Researcher: The target is a retrotransposon gag domain-containing protein from Ficus carica, possibly a single domain of it: MYYNKEILAAQQDEFNSMKQGSMTVMEAVKKFEQLACLCPKLIPNETEKVRRMMKMFQTDIAKQVNVGSSPPTLVSDCISRAIRAKYWINQDKEVRAQIFKAKKEDKAVVKQLQPR

The starting design is an 83-residue minibinder: SKRAAIIVRILIRRAKNMKEFISEMIQLSMYNARKRRERAAAEAAAEEAEAEEERMSRLHSPVMALFDRIIAFLERLLRRLLQ

Predicted structure:
Amino acid sequence: MYYNKEILAAQQDEFNSMKQGSMTVMEAVKKFEQLACLCPKLIPNETEKVRRMMKMFQTDIAKQVNVGSSPPTLVSDCISRAIRAKYWINQDKEVRAQIFKAKKEDKAVVKQLQPR
Amino acid sequence: SKRAAIIVRILIRRAKNMKEFISEMIQLSMYNARKRRERAAAEAAAEEAEAEEERMSRLHSPVMALFDRIIAFLERLLRRLLQ
């Protein structure tokens, strides 16, 4: 790959700004690895790789990975925790959606009985 | 019934969430296996490079000593010829 400062800077900018978004954890990891391969100087060791990977994840996932008593030191552990975190976040969202829906229906009934 | 449809929708969402989780855990296992293979290959290459360096280092000293002996002999011979 021929060296070009503008191309390298663009690749580093893409890597630094990359976010999980709507991707699955493993889709995001795959893209992260592709970009990391192009920018090896930005990831000199496992600790920095974990740190950058945590910044890439969705905020709610990253918070749950960090809430434990010991932050991850291995990339594989970081990914495993992120997958588990997403699973429980999605389960919790389902429960909250049902509670919110039930409360909304109760409010609608009360409002019909007490017109303005 | 509307209550049965709600239960089925919940079951479908839970099945999709579990499917994604299992898929992700399988993909992680595949990723870890790939990383183990990459590490093992790098370690084997590093071990071979270290062994080659050691082999060359072991050759360097005796080769230099042999030439030192040859040069020293020639220098002594030259001194004798110039006397």

Where does it sit?

Modeller: Its first helix lies across a mostly helical site. Binder Phe21, Met25, Leu28 and Tyr31 cover a largely nonpolar patch including target Met26, Ile79, Ile83 and Tyr87, flanked by charged residues. All structures and outcomes are computed, not measured, with binding changes reflecting how a structure prediction model rates each variant's interface.

Researcher: What happens with R13Y/F21V/E24F?

Modeller: The model finds binding far less likely, and cannot place the binder reliably. Binder Phe21 originally rests against target Ile83, Arg84 and Tyr87, while binder Glu24 hydrogen-bonds to target Thr24 and the backbone of Val25 and Met26. Losing either the ring or the carboxylate could be responsible.

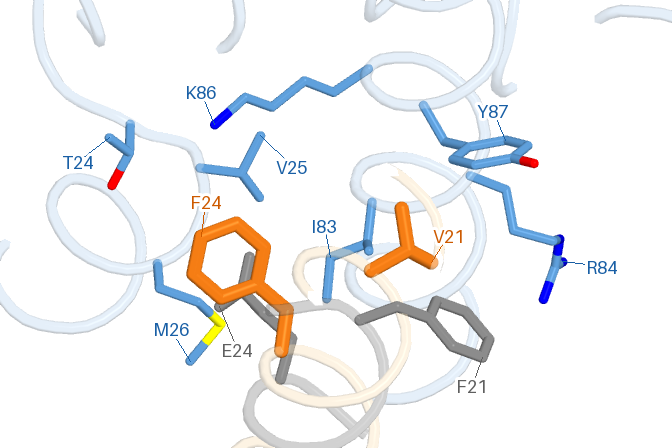
E24F and F21V are shown near target Thr24, Ile83 and Tyr87, with old side chains gray, new ones orange and target residues blue. The close-ups each come from a single predicted structure, whose polar contacts are dashed; a bond that most other predictions lack is treated as absent in the text.

Researcher: And M25V/Q27I/N32Y?

Modeller: It is less likely to bind than the start, by the model. Binder Tyr32 gains a hydrogen bond to target Ser76's backbone, and binder Ile27 stays against target Met26. However, binder Val25 hardly reaches target Ile83, and binder Tyr31 leaves target Ile79. The lost packing may outweigh the gain.

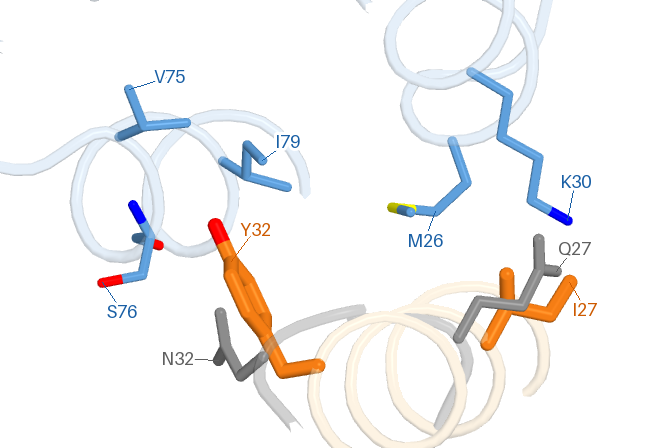
N32Y and Q27I are shown with target Met26, Ser76 and Ile79.

Researcher: How does F21E/E24Q/Y31L fare?

Modeller: Binding is predicted to be much less likely. There is no dependable arrangement to inspect, but the binder gives up two contacting rings, including Tyr31, which hydrogen-bonds to target Glu33. A charge facing target Ile83 is probably unfavorable too.

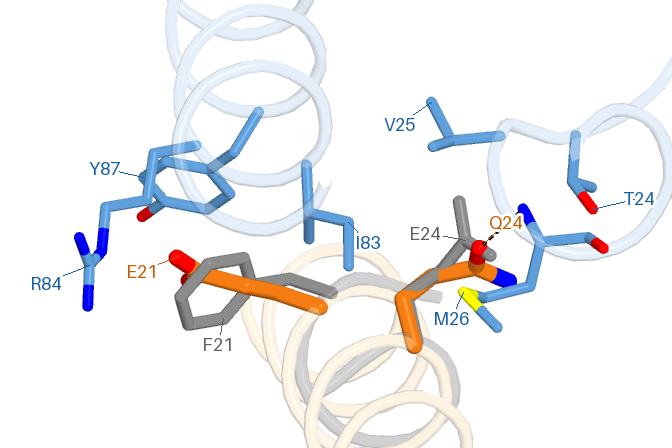
E24Q and F21E appear beside target Thr24, Ile83 and Tyr87.

Researcher: What about F21Y/K35Y/E54A?

Modeller: The modelled likelihood of binding is about unchanged. Binder Tyr21 keeps the phenylalanine's partners, suggesting that either ring fits. Binder Tyr35 forfeits the salt bridge to target Glu33, and binder position 54 has no lasting contact either way.

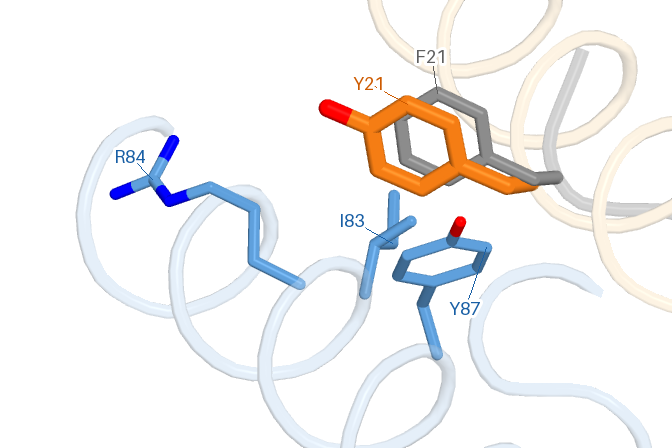
F21Y is shown against target Ile83, Arg84 and Tyr87.

Researcher: What does E20F/E24S do?

Modeller: It makes binding less likely in the model. Binder position 20 loses its salt bridge to target Lys86. Binder Ser24 still touches target Ile83 but lacks the glutamate's hydrogen bonds. Either missing acid could matter.

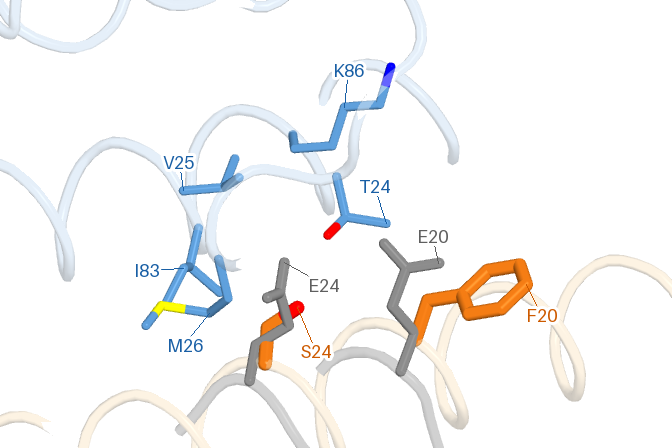
E24S and E20F are drawn with target Thr24, Ile83 and Lys86.

Researcher: And R13N/L28M/K35I?

Modeller: The model rates it less likely to bind, so the start remains the best design so far. Binder Asn13 adds a hydrogen bond to target Glu94, and binder Met28 keeps the leucine's partners. The salt bridge at binder position 35 goes, but that loss is tolerated in F21Y/K35Y/E54A. The contacts offer no clear explanation.

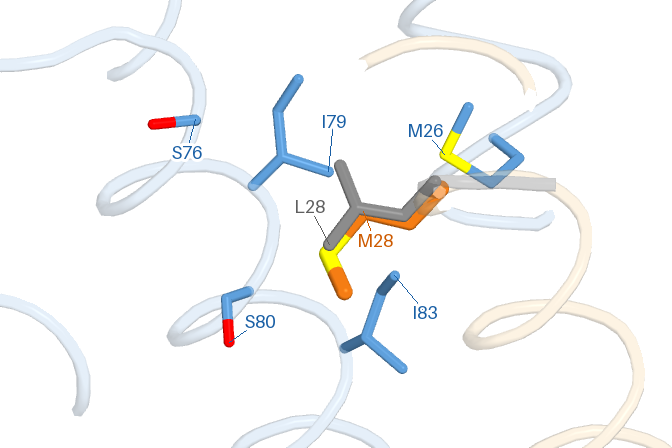
L28M is shown among target Ile79, Ser80 and Ile83.

Researcher: What comes of I6R/E24D?

Modeller: It is more likely to bind, by the model, and becomes the best design so far. Binder Arg6 grazes target Gln98 and Glu105, where isoleucine had no lasting contact. The shorter binder Asp24 retains hydrogen bonds to target Thr24 and the Val25 backbone, and binder Glu20 now touches that threonine. A closer fit or a complementary charge may help, but neither substitution is isolated.

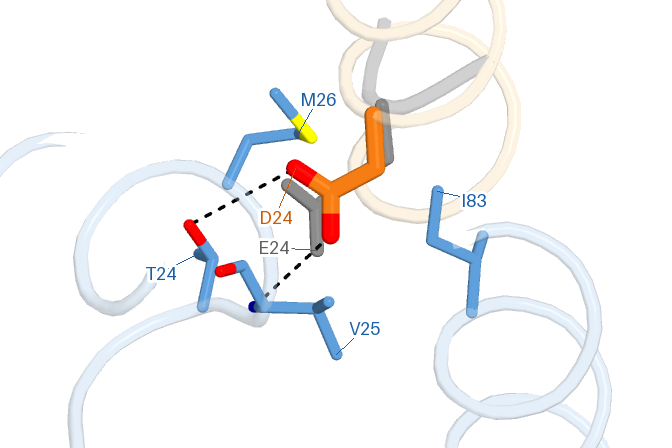
E24D appears with target Thr24, Val25, Met26 and Ile83.

Researcher: Building on that, what about R13I/E20L/Q27E?

Modeller: Predicted binding becomes less likely. Binder Glu27 turns a hydrogen bond with target Lys30 into a salt bridge, but binder Ile13 and Leu20 give up bridges to target Glu94 and Lys86, respectively. Binder Asn17 also loses its hydrogen bond to target Asn90. The exchange seems unfavorable overall.

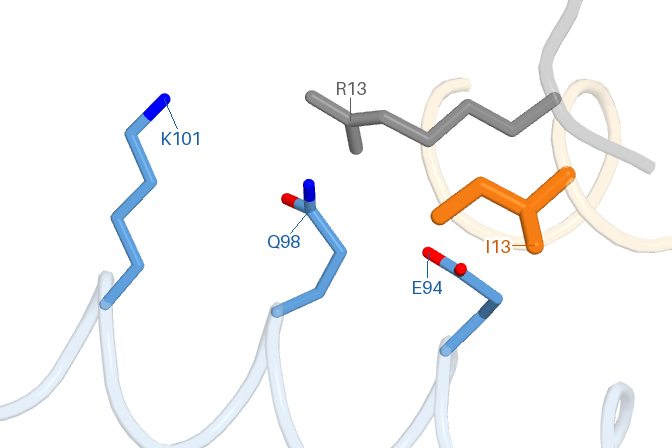
R13I is shown near target Glu94, Gln98 and Lys101.

Researcher: And F21Y/D24E/L28E?

Modeller: This variant is far less likely to bind, according to the model. Binder Tyr21 and Glu24 both occur in designs that fare much better, so suspicion falls on Glu28. It keeps the leucine's neighbors, putting a charge against target Ile79 and Ile83, where shedding water would be costly.

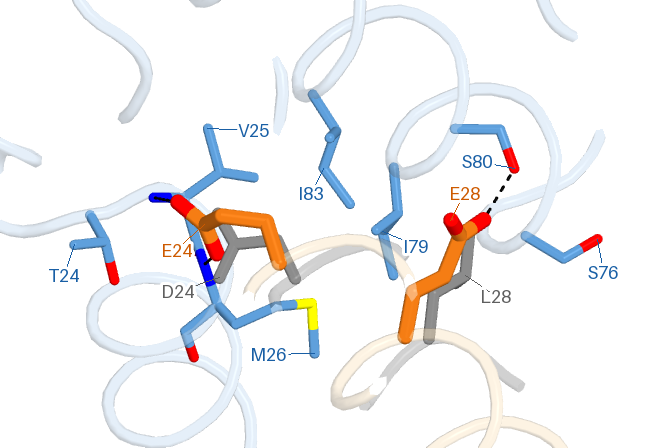
D24E and L28E are drawn with target Thr24, Ile79 and Ile83.

Researcher: How about E20D/M25G?

Modeller: The model judges binding less likely. Binder Asp20 keeps its charge but loses the bridge to target Lys86, suggesting that reach matters. Binder Gly25 removes most of the packing against target Ile83, and glycine may also loosen the helix.

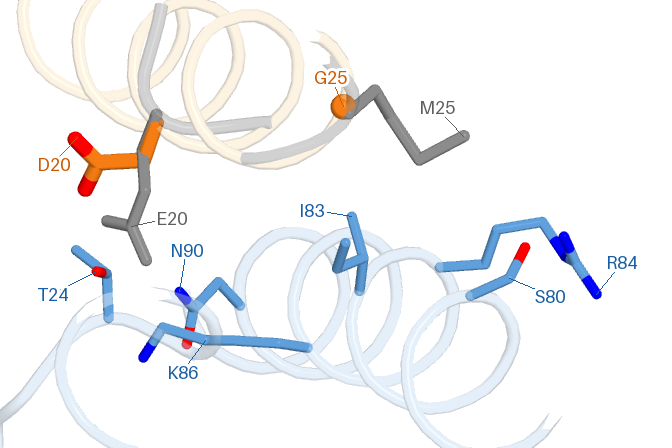
E20D and M25G appear near target Thr24, Ile83 and Lys86.

Researcher: What does E50A do alone?

Modeller: It leaves the predicted chance of binding much the same, and is not kept. Binder position 50 is on the second helix, where neither side chain consistently meets the target.

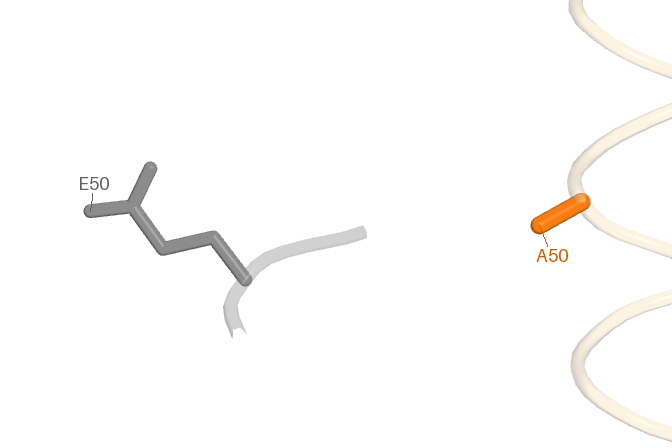
E50A is shown with the old binder overlaid on the new pose and no target residue close enough to draw.

Researcher: And I10S?

Modeller: Binding is more likely by the model, making this the best design so far. Like the isoleucine, binder Ser10 touches target Gln98, but its hydroxyl also hydrogen-bonds to target Glu94. Binder Arg6 gains a hydrogen bond to target Gln98, and binder Arg3 a salt bridge to target Asp106. A small polar residue seems to suit this polar stretch.

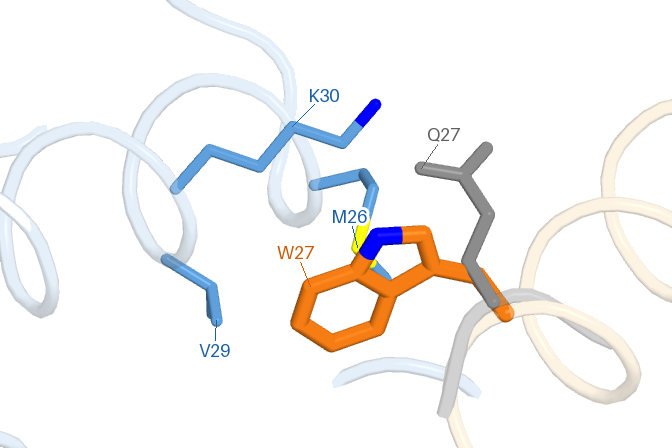
Q27W is drawn with target Met26, Val29 and Lys30.

Researcher: What about R13D/M18W/Q27W, the trial made just before I10S, on the I6R/E24D design?

Modeller: The model finds it less likely to bind than that design. Binder Trp18 adds a hydrogen bond to target Tyr87, and binder Trp27 spreads over target Met26, Val29 and Lys30. However, binder Asp13 puts an acid beside target Glu94, and binder Asp24 loses its backbone hydrogen bond to target Val25, which may outweigh those gains. Of these two trials, only I10S is carried forward.

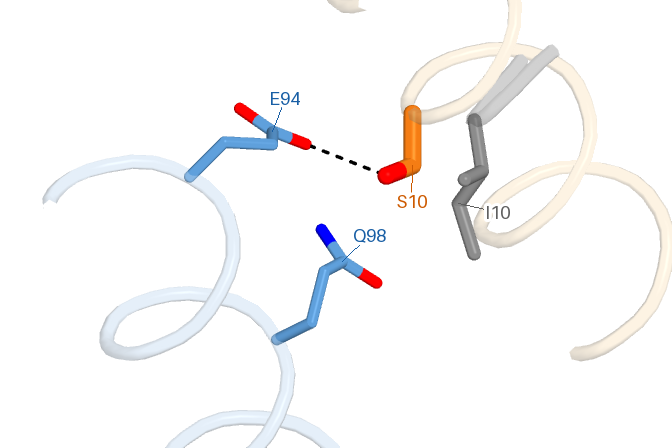
I10S is shown beside target Glu94 and Gln98.

Researcher: With I10S in place, what does R13A/A41G/P62R do?

Modeller: It is predicted to be more likely to bind, and becomes the best design so far. Binder Ala13 still touches target Glu94, losing the salt bridge but also the like-charge encounter with target Lys101. Relieving that repulsion cannot be the whole story, since other replacements here occur in poorer designs. Binder Gly41, in a loop, and Arg62, on the second helix, make no lasting target contact, so the cause stays open.

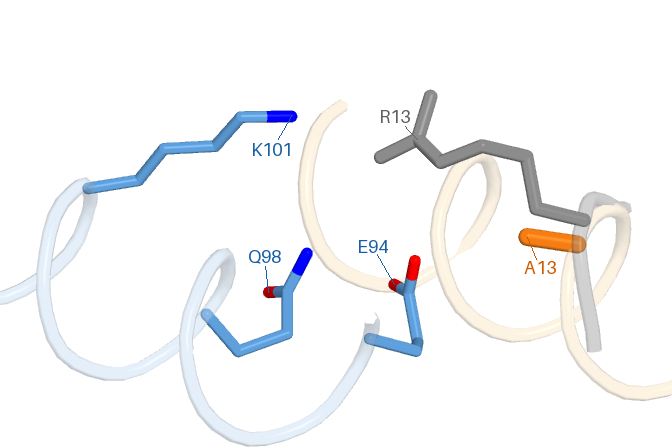
R13A appears with target Glu94, Gln98 and Lys101.

Researcher: How does L28F/K35Q compare?

Modeller: It is about as likely to bind, by the model. Binder Phe28 adds target Met26 and Ser76 to the leucine's contacts, while binder Gln35 loses the bridge to target Glu33. The effects may cancel or both be small.

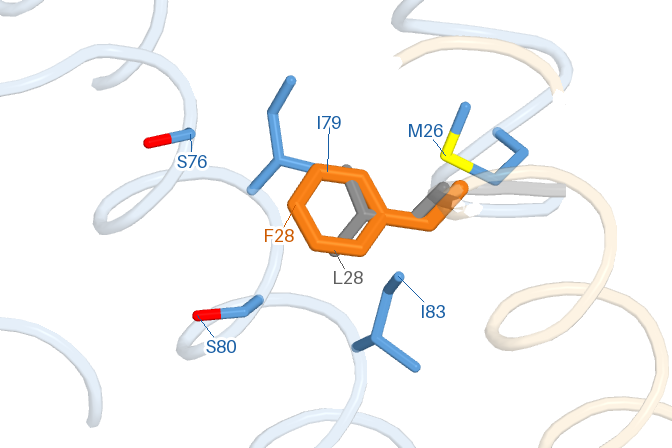
L28F is shown among target Met26, Ser76, Ile79 and Ile83.

Researcher: And R14Y/R39F?

Modeller: The model sees no real change in the chance of binding. Binder Tyr14 settles against target Gln91, Glu94 and Val95, which the arginine only brushes, while binder Phe39 loses a faint contact with target Glu46. The added packing brings no evident net benefit.

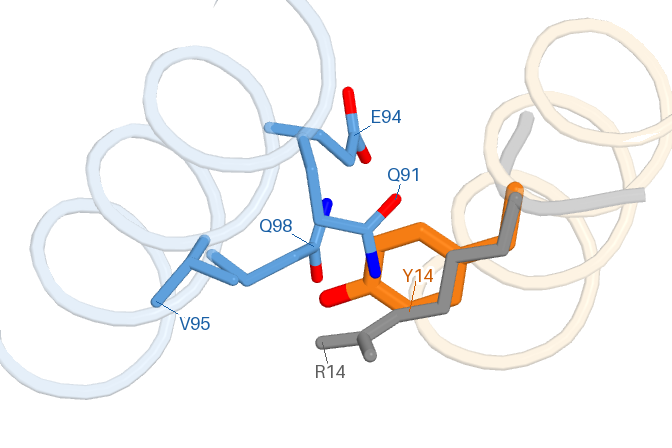
R14Y is drawn with target Gln91, Glu94 and Val95.

Researcher: What about R3I/Q27Y/K35I?

Modeller: Predicted binding is roughly as likely as before. Binder position 3 still skims target Glu105, and binder position 27 still rests on target Met26. The bridge from binder Lys35 to target Glu33 again appears dispensable.

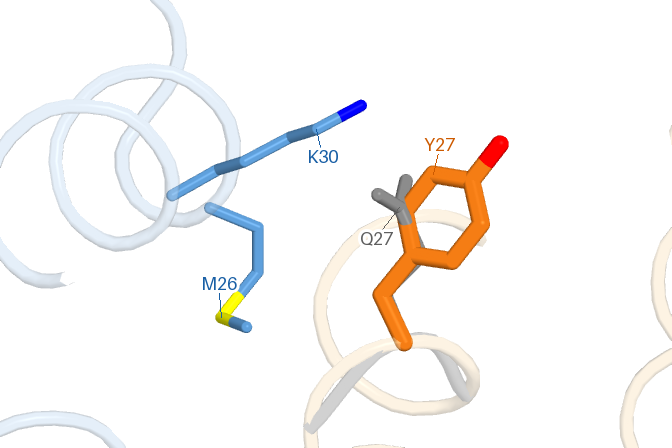
Q27Y appears beside target Met26 and Lys30.

Researcher: Which design is best overall?

Modeller: The one carrying I6R/I10S/R13A/E24D/A41G/P62R, which the model finds far more likely to bind than the start, with a confidently predicted interface: SKRAARIVRSLIARAKNMKEFISDMIQLSMYNARKRRERAGAEAAAEEAEAEEERMSRLHSRVMALFDRIIAFLERLLRRLLQ

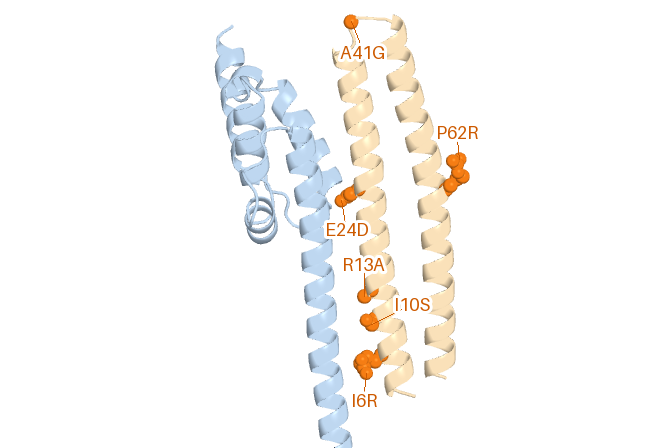
The whole final complex is shown with the target pale blue, the binder pale orange and side chains that differ from the start as orange spheres.

Researcher: What does this target want from a binder?

Modeller: The predictions favor a helix with a nonpolar center over target Met26, Ile79, Ile83 and Tyr87. On the binder, that means an aromatic ring at 21, methionine at 25, leucine or phenylalanine at 28, and tyrosine at 31. Alongside, they favor binder Glu20 reaching target Lys86, and an acid at binder position 24 meeting the backbone of target Val25. Binder Ser10 and Arg6 suit the polar stretch around target Glu94, Gln98 and Glu105, with Ala13 nearby on the binder, though only the serine's benefit is isolated. Binder positions 14, 35 and 50 appear tolerant.

The predictions disfavor designs that put charge into the nonpolar center, shrink binder positions 21 or 25, or remove the acids at 20 and 24, although those lessons all come from combined substitutions.